Student: I have a small binder of 73 residues and a target, a thioredoxin family protein from a Lentisphaerota bacterium. How does the starting design sit?
Target sequence: MSGLVHGMKWCAAVVLLTASLGAAESAGWITNFEEAKKIAAEKKLPILMDFSGSDWCIWCQRLDSEVFAQKAFQDYAKDNLVLFLADFPMRAKQPDALKNQNRQLQSIYRVSGYPTVILVSAQGDELARTGYVRGGADAYVEHLKGLLSGRKSNAAGR
Starting binder sequence: QNFFDDMAEYILENFDLTEDEEEFYYYIFDPDAFKDDPNGGYMTPEDYRRFQRMLRRLAKRKGIKSLKLLKFL

Predicted complex (target, then binder):
């Protein structure tokens, strides 16, 4: 009579897999850009690229707390955006592959200040760019909608 | 209130900033410093290094080994 032990093993495996996937999905931020592009193509959604300095950039931390951590943003992003994080920590260590990817993306998109938020197509073509904007998550979601509907690529960076 | 808001308040309440330090303090911490800038507030790596230098000067000036300032360094 080993069926109960067998069932417990299966339940534990499912819980571990679910917890792992759930944490990634609830956080919602992808750190591999090729993966982000693949998901964006499958879902037919733009990518929001957040170029951030997570452990040193005060404005990045304000954007995170005032917008990205808020339900209003997360609800909008779930069905409308693929979220990609390019982090540039100064205190924490970062795997070389991730560091090299983020430096390459910084060069490609000509990022020099943080936070820089870039909306790109699933192919990586820049649609618009922005940064920290005051007013909280509801206002930021309306700001993003405006950028996407106007299809602005920040022509001032012309 | 997050750690950086506490640090900003601590600096302003406990130090007499020079004119240049005060200007840079508000550049770093004031949410309204960029109210007319469509891109809002931002920092560069050089801004962060300059801020670290300011913290070291403040600590040296008062002979303070504050954990709040040292933690940020």
């Amino acid at each position: 009579m080993s069926g109960l032990v067998h069932g417990m093993k299966w339940c534990a495996a499912v819980v571990l897999l679910t917890a792992s996937l759930g944490a990634a999905e609830s956080a919602g931020w992808i750190t591999n850009f090729e993966e982000a592009k693949k998901i964006a193509a499958e879902k037919k959604l733009p990518i929001l690229m957040d170029f951030s300095g997570s452990d040193w950039c005060i404005w990045c931390q304000r954007l995170d707390s005032e917008v990205f951590a808020q339900k209003a943003f997360q609800d909008y992003a779930k069905d409308n955006l693929v979220l990609f994080l390019a982090d540039f920590p100064m205190r924490a260590k970062q795997p070389d592959a991730l560091k090299n990817q983020n430096r390459q993306l910084q060069s490609i998109y000509r990022v020099s200040g943080y936070p820089t938020v870039i909306l790109v197509s699933a192919q990586g073509d820049e649609l618009a760019r922005t940064g920290y904007v005051r007013g909280g998550a509801d206002a930021y979601v309306e700001h993003l909608k405006g950028l996407l509907s106007g299809r602005k690529s920040n022509a001032a960076g012309r | 209130q997050n750690f950086f808001d506490d640090m900003a308040e601590y600096i302003l309440e406990n130090f007499d900033l020079t004119e240049d330090e005060e200007e840079f303090y508000y550049y770093i911490f004031d949410p309204d410093a960029f109210k007319d800038d469509p891109n809002g507030g931002y920092m560069t790596p050089e801004d962060y290094r300059r801020f670290q230098r300011m913290l070291r000067r403040l600590a040296k000036r008062k002979g303070i080994k504050s954990l709040k300032l040292l933690k940020f360094l």

Tutor: Everything here, structures and outcomes alike, is computed, and nothing has been measured. In the model, the binder covers the target's W56–C60 stretch, a CxxC motif typical of thioredoxin active sites, and nearby loops. From binder helix 1, F4 packs against target I58 and Q61, while D5 forms a salt bridge with R62. The backbone of I28 hydrogen-bonds to W59, F29 packs on I58, and F34 in helix 3 rests on W59. M43, in a loop, covers W56, C57, I58 and W59. In helix 4, P45 and Y48 pack on W56 and M90. Near the C-terminus, the backbones of K71 and F72 hydrogen-bond to R91. This design is our first template.

Student: The first candidate is F4I/M43G/K71P. F4 and M43 pack as you describe, M43 also pairs backbone to backbone with target Y114, and K71 has its backbone bond to R91. Would this variant bind the target less well than the template?

Tutor: Yes, less well, by the prediction, so the template stays. I4 packs on I58 and R62, G43 keeps only its backbone bond, and P71 touches nothing steadily. Glycine has no side chain to cover the tryptophans, which probably contributes, though three mutations came together.

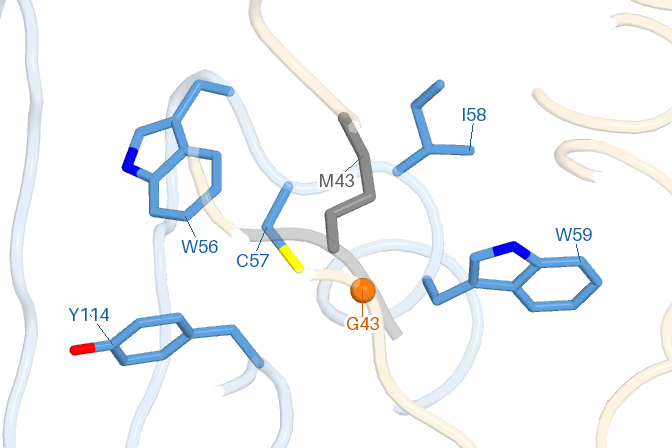
Close-up of M43G, with the old side chain gray, the new one orange and target residues W56, C57, I58, W59 and Y114 blue. In every panel, a dashed line is a polar contact in that particular model; the text follows the consensus of the predictions, so the two can differ.

Student: Now D5S/D30G/K71R. D5 holds the salt bridge to R62, D30 grazes W59, and K71 has its backbone bond to R91. For my report, what is the expected effect on binding?

Tutor: It is expected to diminish binding, so the template stays. S5 has no steady contact, G30 still grazes W59, and R71 only brushes R91. F34 also loses its packing on W59. Neutral serine cannot replace a salt bridge, which may be part of the cost, but the trio can't be separated.

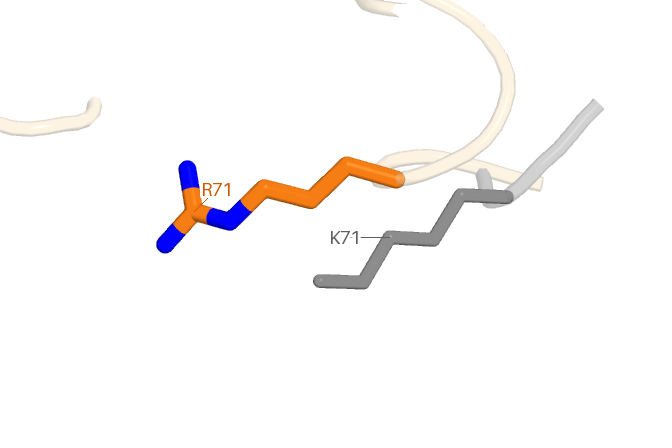
Close-up of K71R; no target residue is close enough to be drawn.

Student: Next is K35L/D37S. K35 in helix 3 just grazes target R134, and D37 in the following loop touches nothing. How do these substitutions alter the interaction?

Tutor: The interaction is predicted to be enhanced, and this candidate becomes the template. L35 packs on target Y132, while S37 still touches nothing. P31 now packs on W59, although F29 loses I58 and G40 loses a backbone bond to Y132. A likely reason is that leucine offers a greasy surface to Y132 and takes a positive charge away from R134.

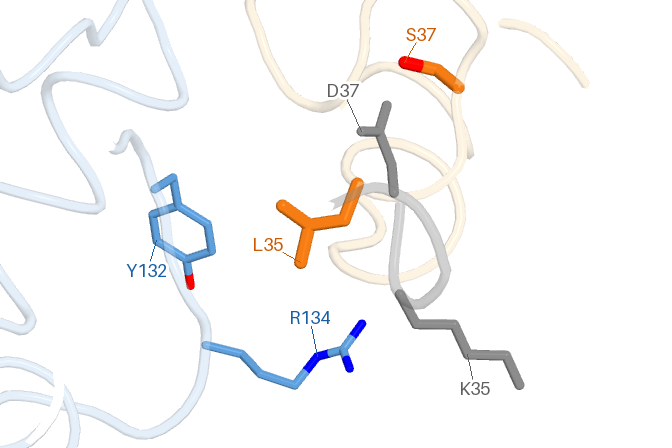
Close-up of K35L and D37S, the old binder laid onto the new pose, with target residues Y132 and R134.

Student: On that template, F3E/Y26L/L69N changes three residues in helix 1, helix 2 and the C-terminal loop, none with a steady target contact. Before I put it on the order sheet, does it hurt binding?

Tutor: No, the prediction says it actually helps, and it becomes the template. The new residues don't touch the target either. The pose shifts, though: F4 now reaches R62 as well, and the backbone of Y27 hydrogen-bonds to W59. The contacts don't show which mutation matters.

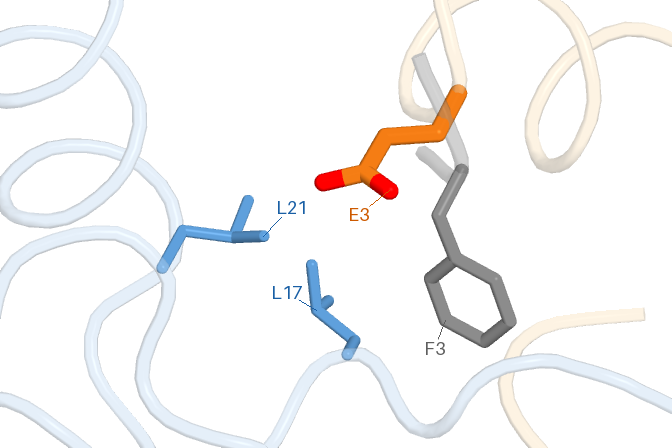
Close-up of F3E, the old binder laid onto the new pose, with target residues L17 and L21.

Student: L17F/F72I, then. In this template neither L17, in a loop, nor F72, near the C-terminus, touches the target steadily. If the variant were made, would it lose grip?

Tutor: Yes, its grip is predicted to loosen, and by a lot. The template stays. I72 gains a backbone bond to R91 and F17 gains nothing, while the pose shifts and the backbone bonds from Y27 to W59 and from F29 to R62 disappear. Those losses probably outweigh the gain, but either mutation could be behind them.

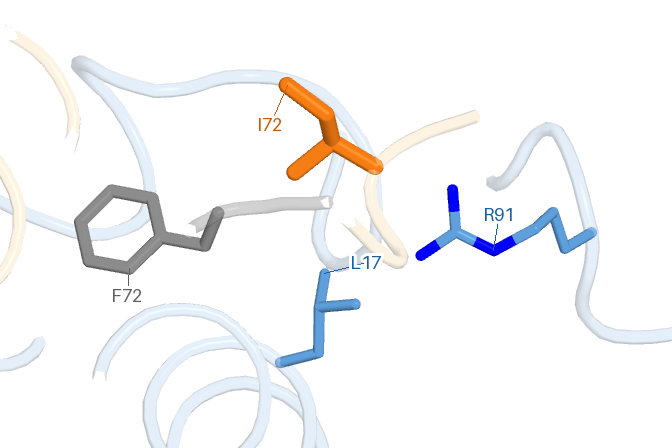
Close-up of F72I, the old binder laid onto the new pose, with target residues L17 and R91.

Student: Here is a single mutation, F34L, in helix 3, where F34 packs on W59. Would it bind less well than the template?

Tutor: Yes, far less well, according to the prediction, and the template stays. L34 has no steady contact, the pose shifts, and the same two backbone bonds from Y27 and F29 vanish. New hydrogen bonds from Y42 to S112 and G113 don't make up for it. Leucine has no aromatic ring to set against the tryptophan, which likely matters.

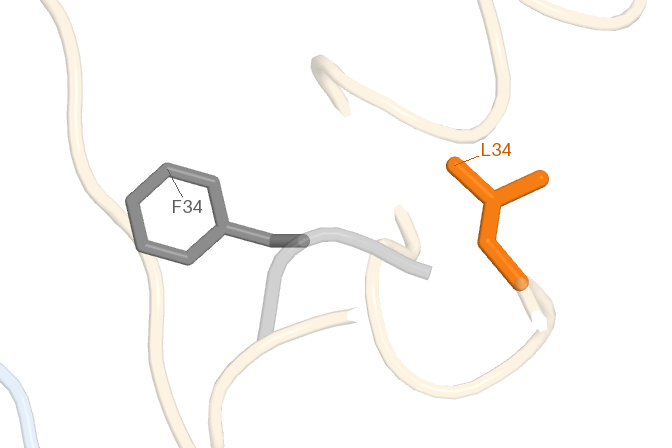
Close-up of F34L, the old binder laid onto the new pose; no target residue is close enough to be drawn.

Student: What is the expected effect of D16E? D16 sits in a loop, clear of the target.

Tutor: It is expected to have no real effect, so the template is unchanged. E16 stays clear too, and it keeps the negative charge, which fits a neutral result.

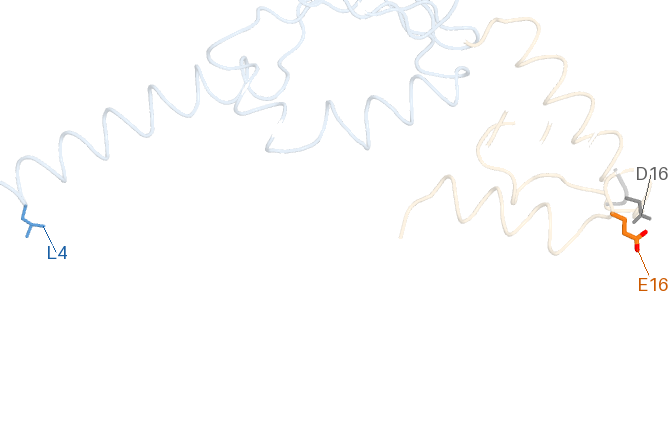
Close-up of D16E, with target residue L4.

Student: And E13A? E13 is in helix 1, again without a steady target contact. How does the substitution alter the interaction?

Tutor: It is predicted to leave it essentially unaltered, and the template stays. The pose moves somewhat, but A13 makes no steady contact, so little was at stake there.

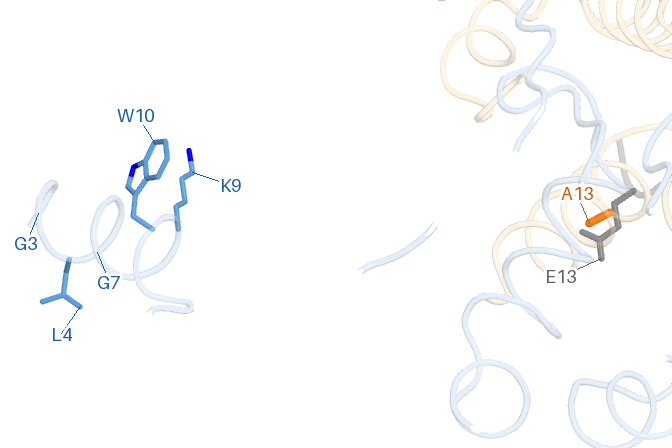
Close-up of E13A, with target residues G3, L4, G7, K9 and W10.

Student: The next candidate is F4R/F29M/F72W. F4 packs on I58, Q61 and R62, F29 bonds to R62 through its backbone, and F72 touches nothing steadily. Does it hurt binding?

Tutor: Yes, binding is predicted to suffer, and the template stays. M29 keeps the backbone bond and W72 gains packing on I58. R4, however, sits close to target R62, and the two positive charges should repel. That is the likeliest cost, though not an isolated one.

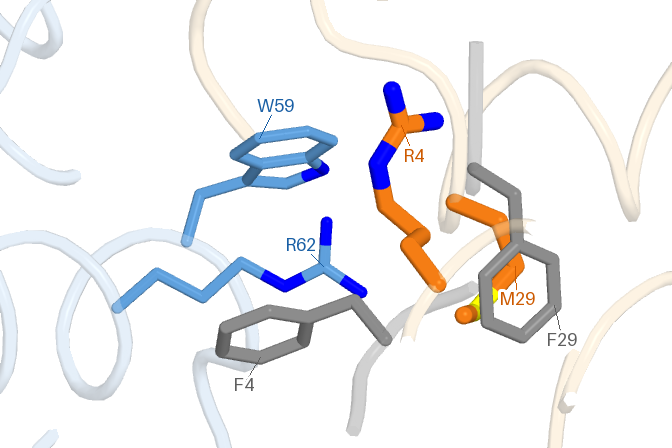
Close-up of F4R and F29M, the old binder laid onto the new pose, with target residues W59 and R62.

Student: D32Q/P45F changes two contact residues: D32, in a salt bridge with R134, and P45, packed on W56 and M90. Would its grip loosen?

Tutor: No, its grip is predicted to stay about the same, and the template stays. Q32 still hydrogen-bonds to R134, and F45 packs on the same two residues. Both contacts survive in altered form, which may be why little changes.

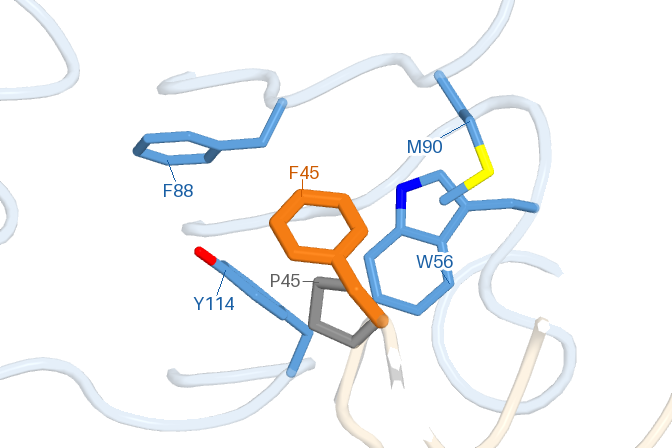
Close-up of P45F, with target residues W56, F88, M90 and Y114.

Student: What about L17I/K62Y/F72Y? None of the three old residues touches the target steadily; K62 is in helix 4. Would it bind less well than the template?

Tutor: Yes, far less well, in the prediction. The template stays. The pose shifts, Y72 merely grazes R91, and the other two touch nothing. The contacts don't explain so large a drop.

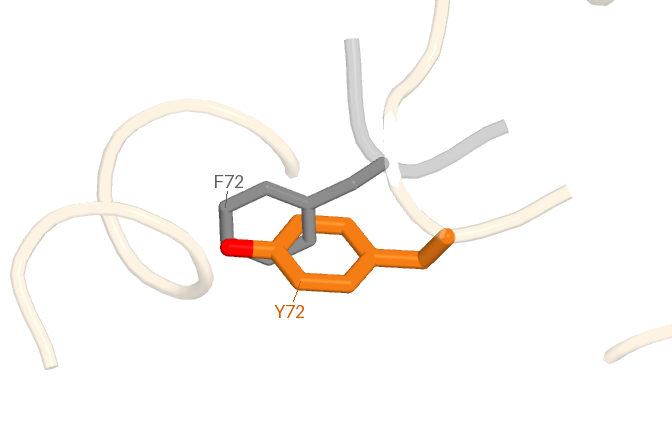
Close-up of F72Y, the old binder laid onto the new pose; no target residue is close enough to be drawn.

Student: Then K62L on its own, again starting from a lysine with no target contact. What effect is expected?

Tutor: It is expected to diminish binding, and the template stays. L62 touches nothing and the pose shifts. The contacts don't say why; swapping a charged side chain for a greasy one may disturb the binder itself.

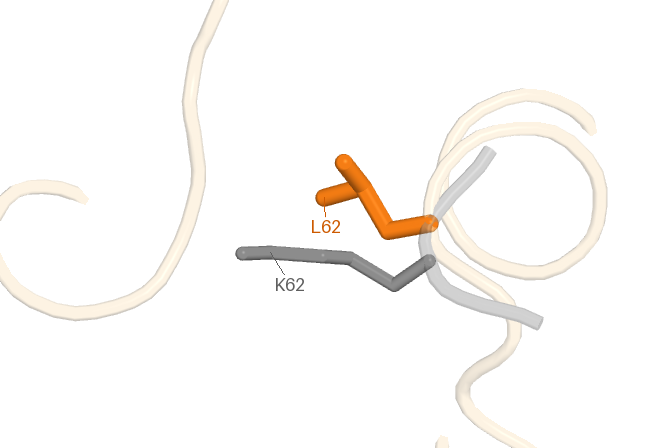
Close-up of K62L, the old binder laid onto the new pose; no target residue is close enough to be drawn.

Student: D30E/F72Y: D30, in the loop after helix 2, grazes W59, and F72 has no steady contact. How is the interaction altered?

Tutor: It is predicted to be greatly diminished, so the template stays. Neither new residue touches the target steadily. The pose shifts, F34 comes off W59, and the backbone bonds of Y27 and F29 are lost. Either mutation could be responsible.

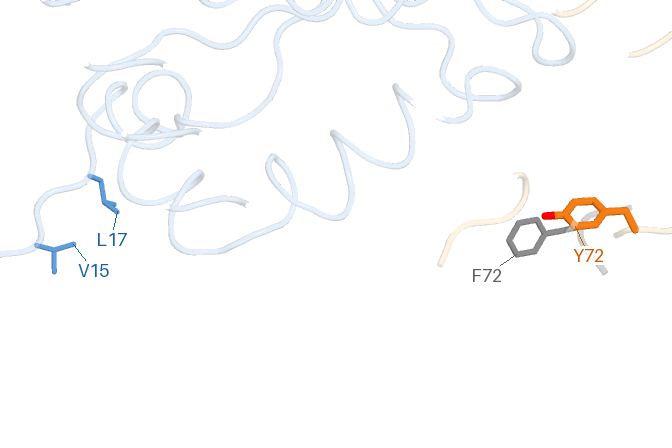
Close-up of F72Y, with target residues V15 and L17.

Student: E3Q/D16T/F34Y returns to F34, which packs on W59; E3 and D16 touch nothing. Does it hurt binding?

Tutor: Yes, binding is predicted to suffer, and the template stays. Y34 has no steady contact, nor do Q3 and T16, and the Y27 and F29 backbone bonds go again. Tyrosine's added polar hydroxyl may suit this greasy spot poorly, but the other two mutations cloud the picture.

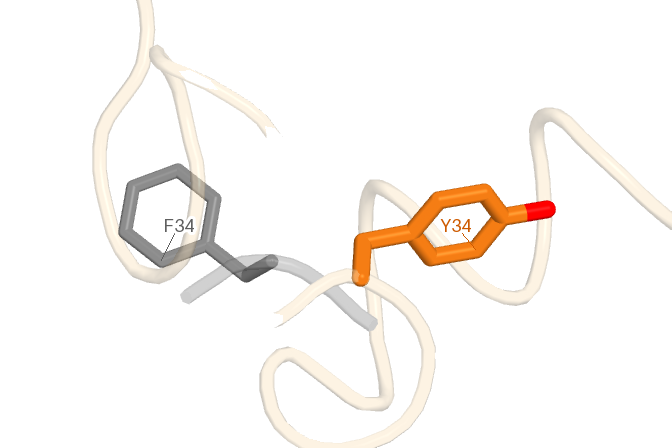
Close-up of F34Y, the old binder laid onto the new pose; no target residue is close enough to be drawn.

Student: D30E/L73I pairs the W59-grazing D30 with L73, the C-terminal residue, which touches nothing. Would this one lose grip?

Tutor: Yes, its grip is predicted to loosen greatly, and the template stays. E30 and I73 make no steady contact, the pose shifts, F34 leaves W59 and L35 leaves Y132. D30E is in both pairs that lose F34's packing this way, so it is a suspect, not a proven cause.

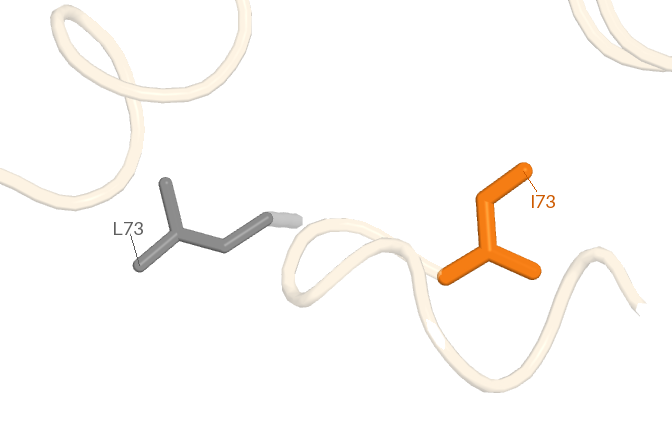
Close-up of L73I, the old binder laid onto the new pose; no target residue is close enough to be drawn.

Student: Y27F is a single mutation in helix 2, where Y27 bonds to W59 through its backbone. Would it bind less well than the template?

Tutor: No, it is predicted to bind better, and it becomes the template. F27 keeps the same backbone bond, so the contacts don't explain the gain. Perhaps losing a hydroxyl that had no target partner helps.

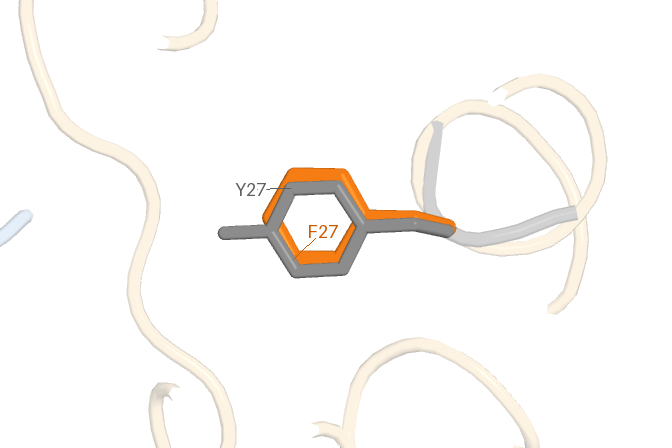
Close-up of Y27F; no target residue is close enough to be drawn.

Student: On that template, D30S/Y42F/F72W. D30 grazes W59, Y42 packs on G113, Y114, P115 and T116, and F72 grazes R91. What is the expected effect?

Tutor: It is expected to have next to no effect, so the template stays. S30 still grazes W59, and F42 keeps only G113 and Y114. W72 packs on I58 and hydrogen-bonds to Q61, which may offset what position 42 loses.

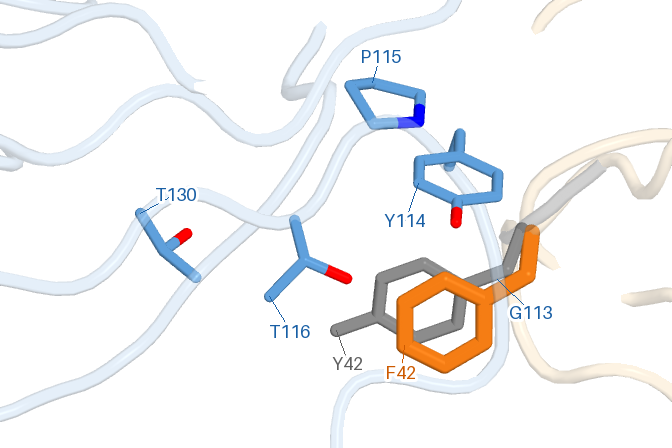
Close-up of Y42F, with target residues G113, Y114, P115, T116 and T130.

Student: So which design is the overall best?

Tutor: The one carrying K35L/D37S, F3E/Y26L/L69N and Y27F. It is predicted to bind far better than the start, though whether it really binds is unknown.
Final binder sequence: QNEFDDMAEYILENFDLTEDEEEFYLFIFDPDAFLDSPNGGYMTPEDYRRFQRMLRRLAKRKGIKSLKNLKFL

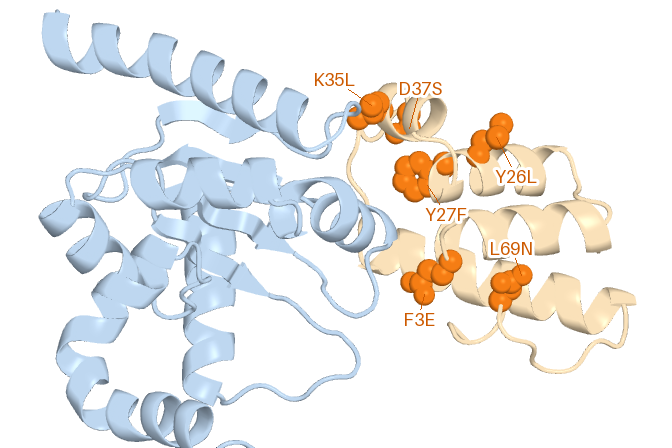
The whole final complex, target pale blue and binder pale orange, with the side chains that differ from the start as orange spheres.

Student: What does this target want from a binder, then?

Tutor: The predictions favor greasy, largely aromatic side chains over the target's I58 and W59. Position 34 is the clearest: keep phenylalanine, since leucine alone costs a lot and tyrosine, in company, also loses. Phenylalanine also looks best at position 4, where isoleucine and arginine both appear in losing groups. Keep a real side chain at 43; glycine there came with a loss.

Leucine at 35 suits Y132, though it arrived with D37S. At 27, phenylalanine beats tyrosine on its own. Position 45 packs on W56 and M90 as either proline or phenylalanine. Near R134, position 32 can be acidic or a neutral hydrogen-bonding residue, while extra positive charge near R62 or R134 is best avoided.

Away from the contacts, keep K62, because leucine alone weakens predicted binding. Be wary of glutamate at 30 and of isoleucine or tyrosine at 72, though none was tried alone. Positions 13 and 16 tolerate E13A and D16E.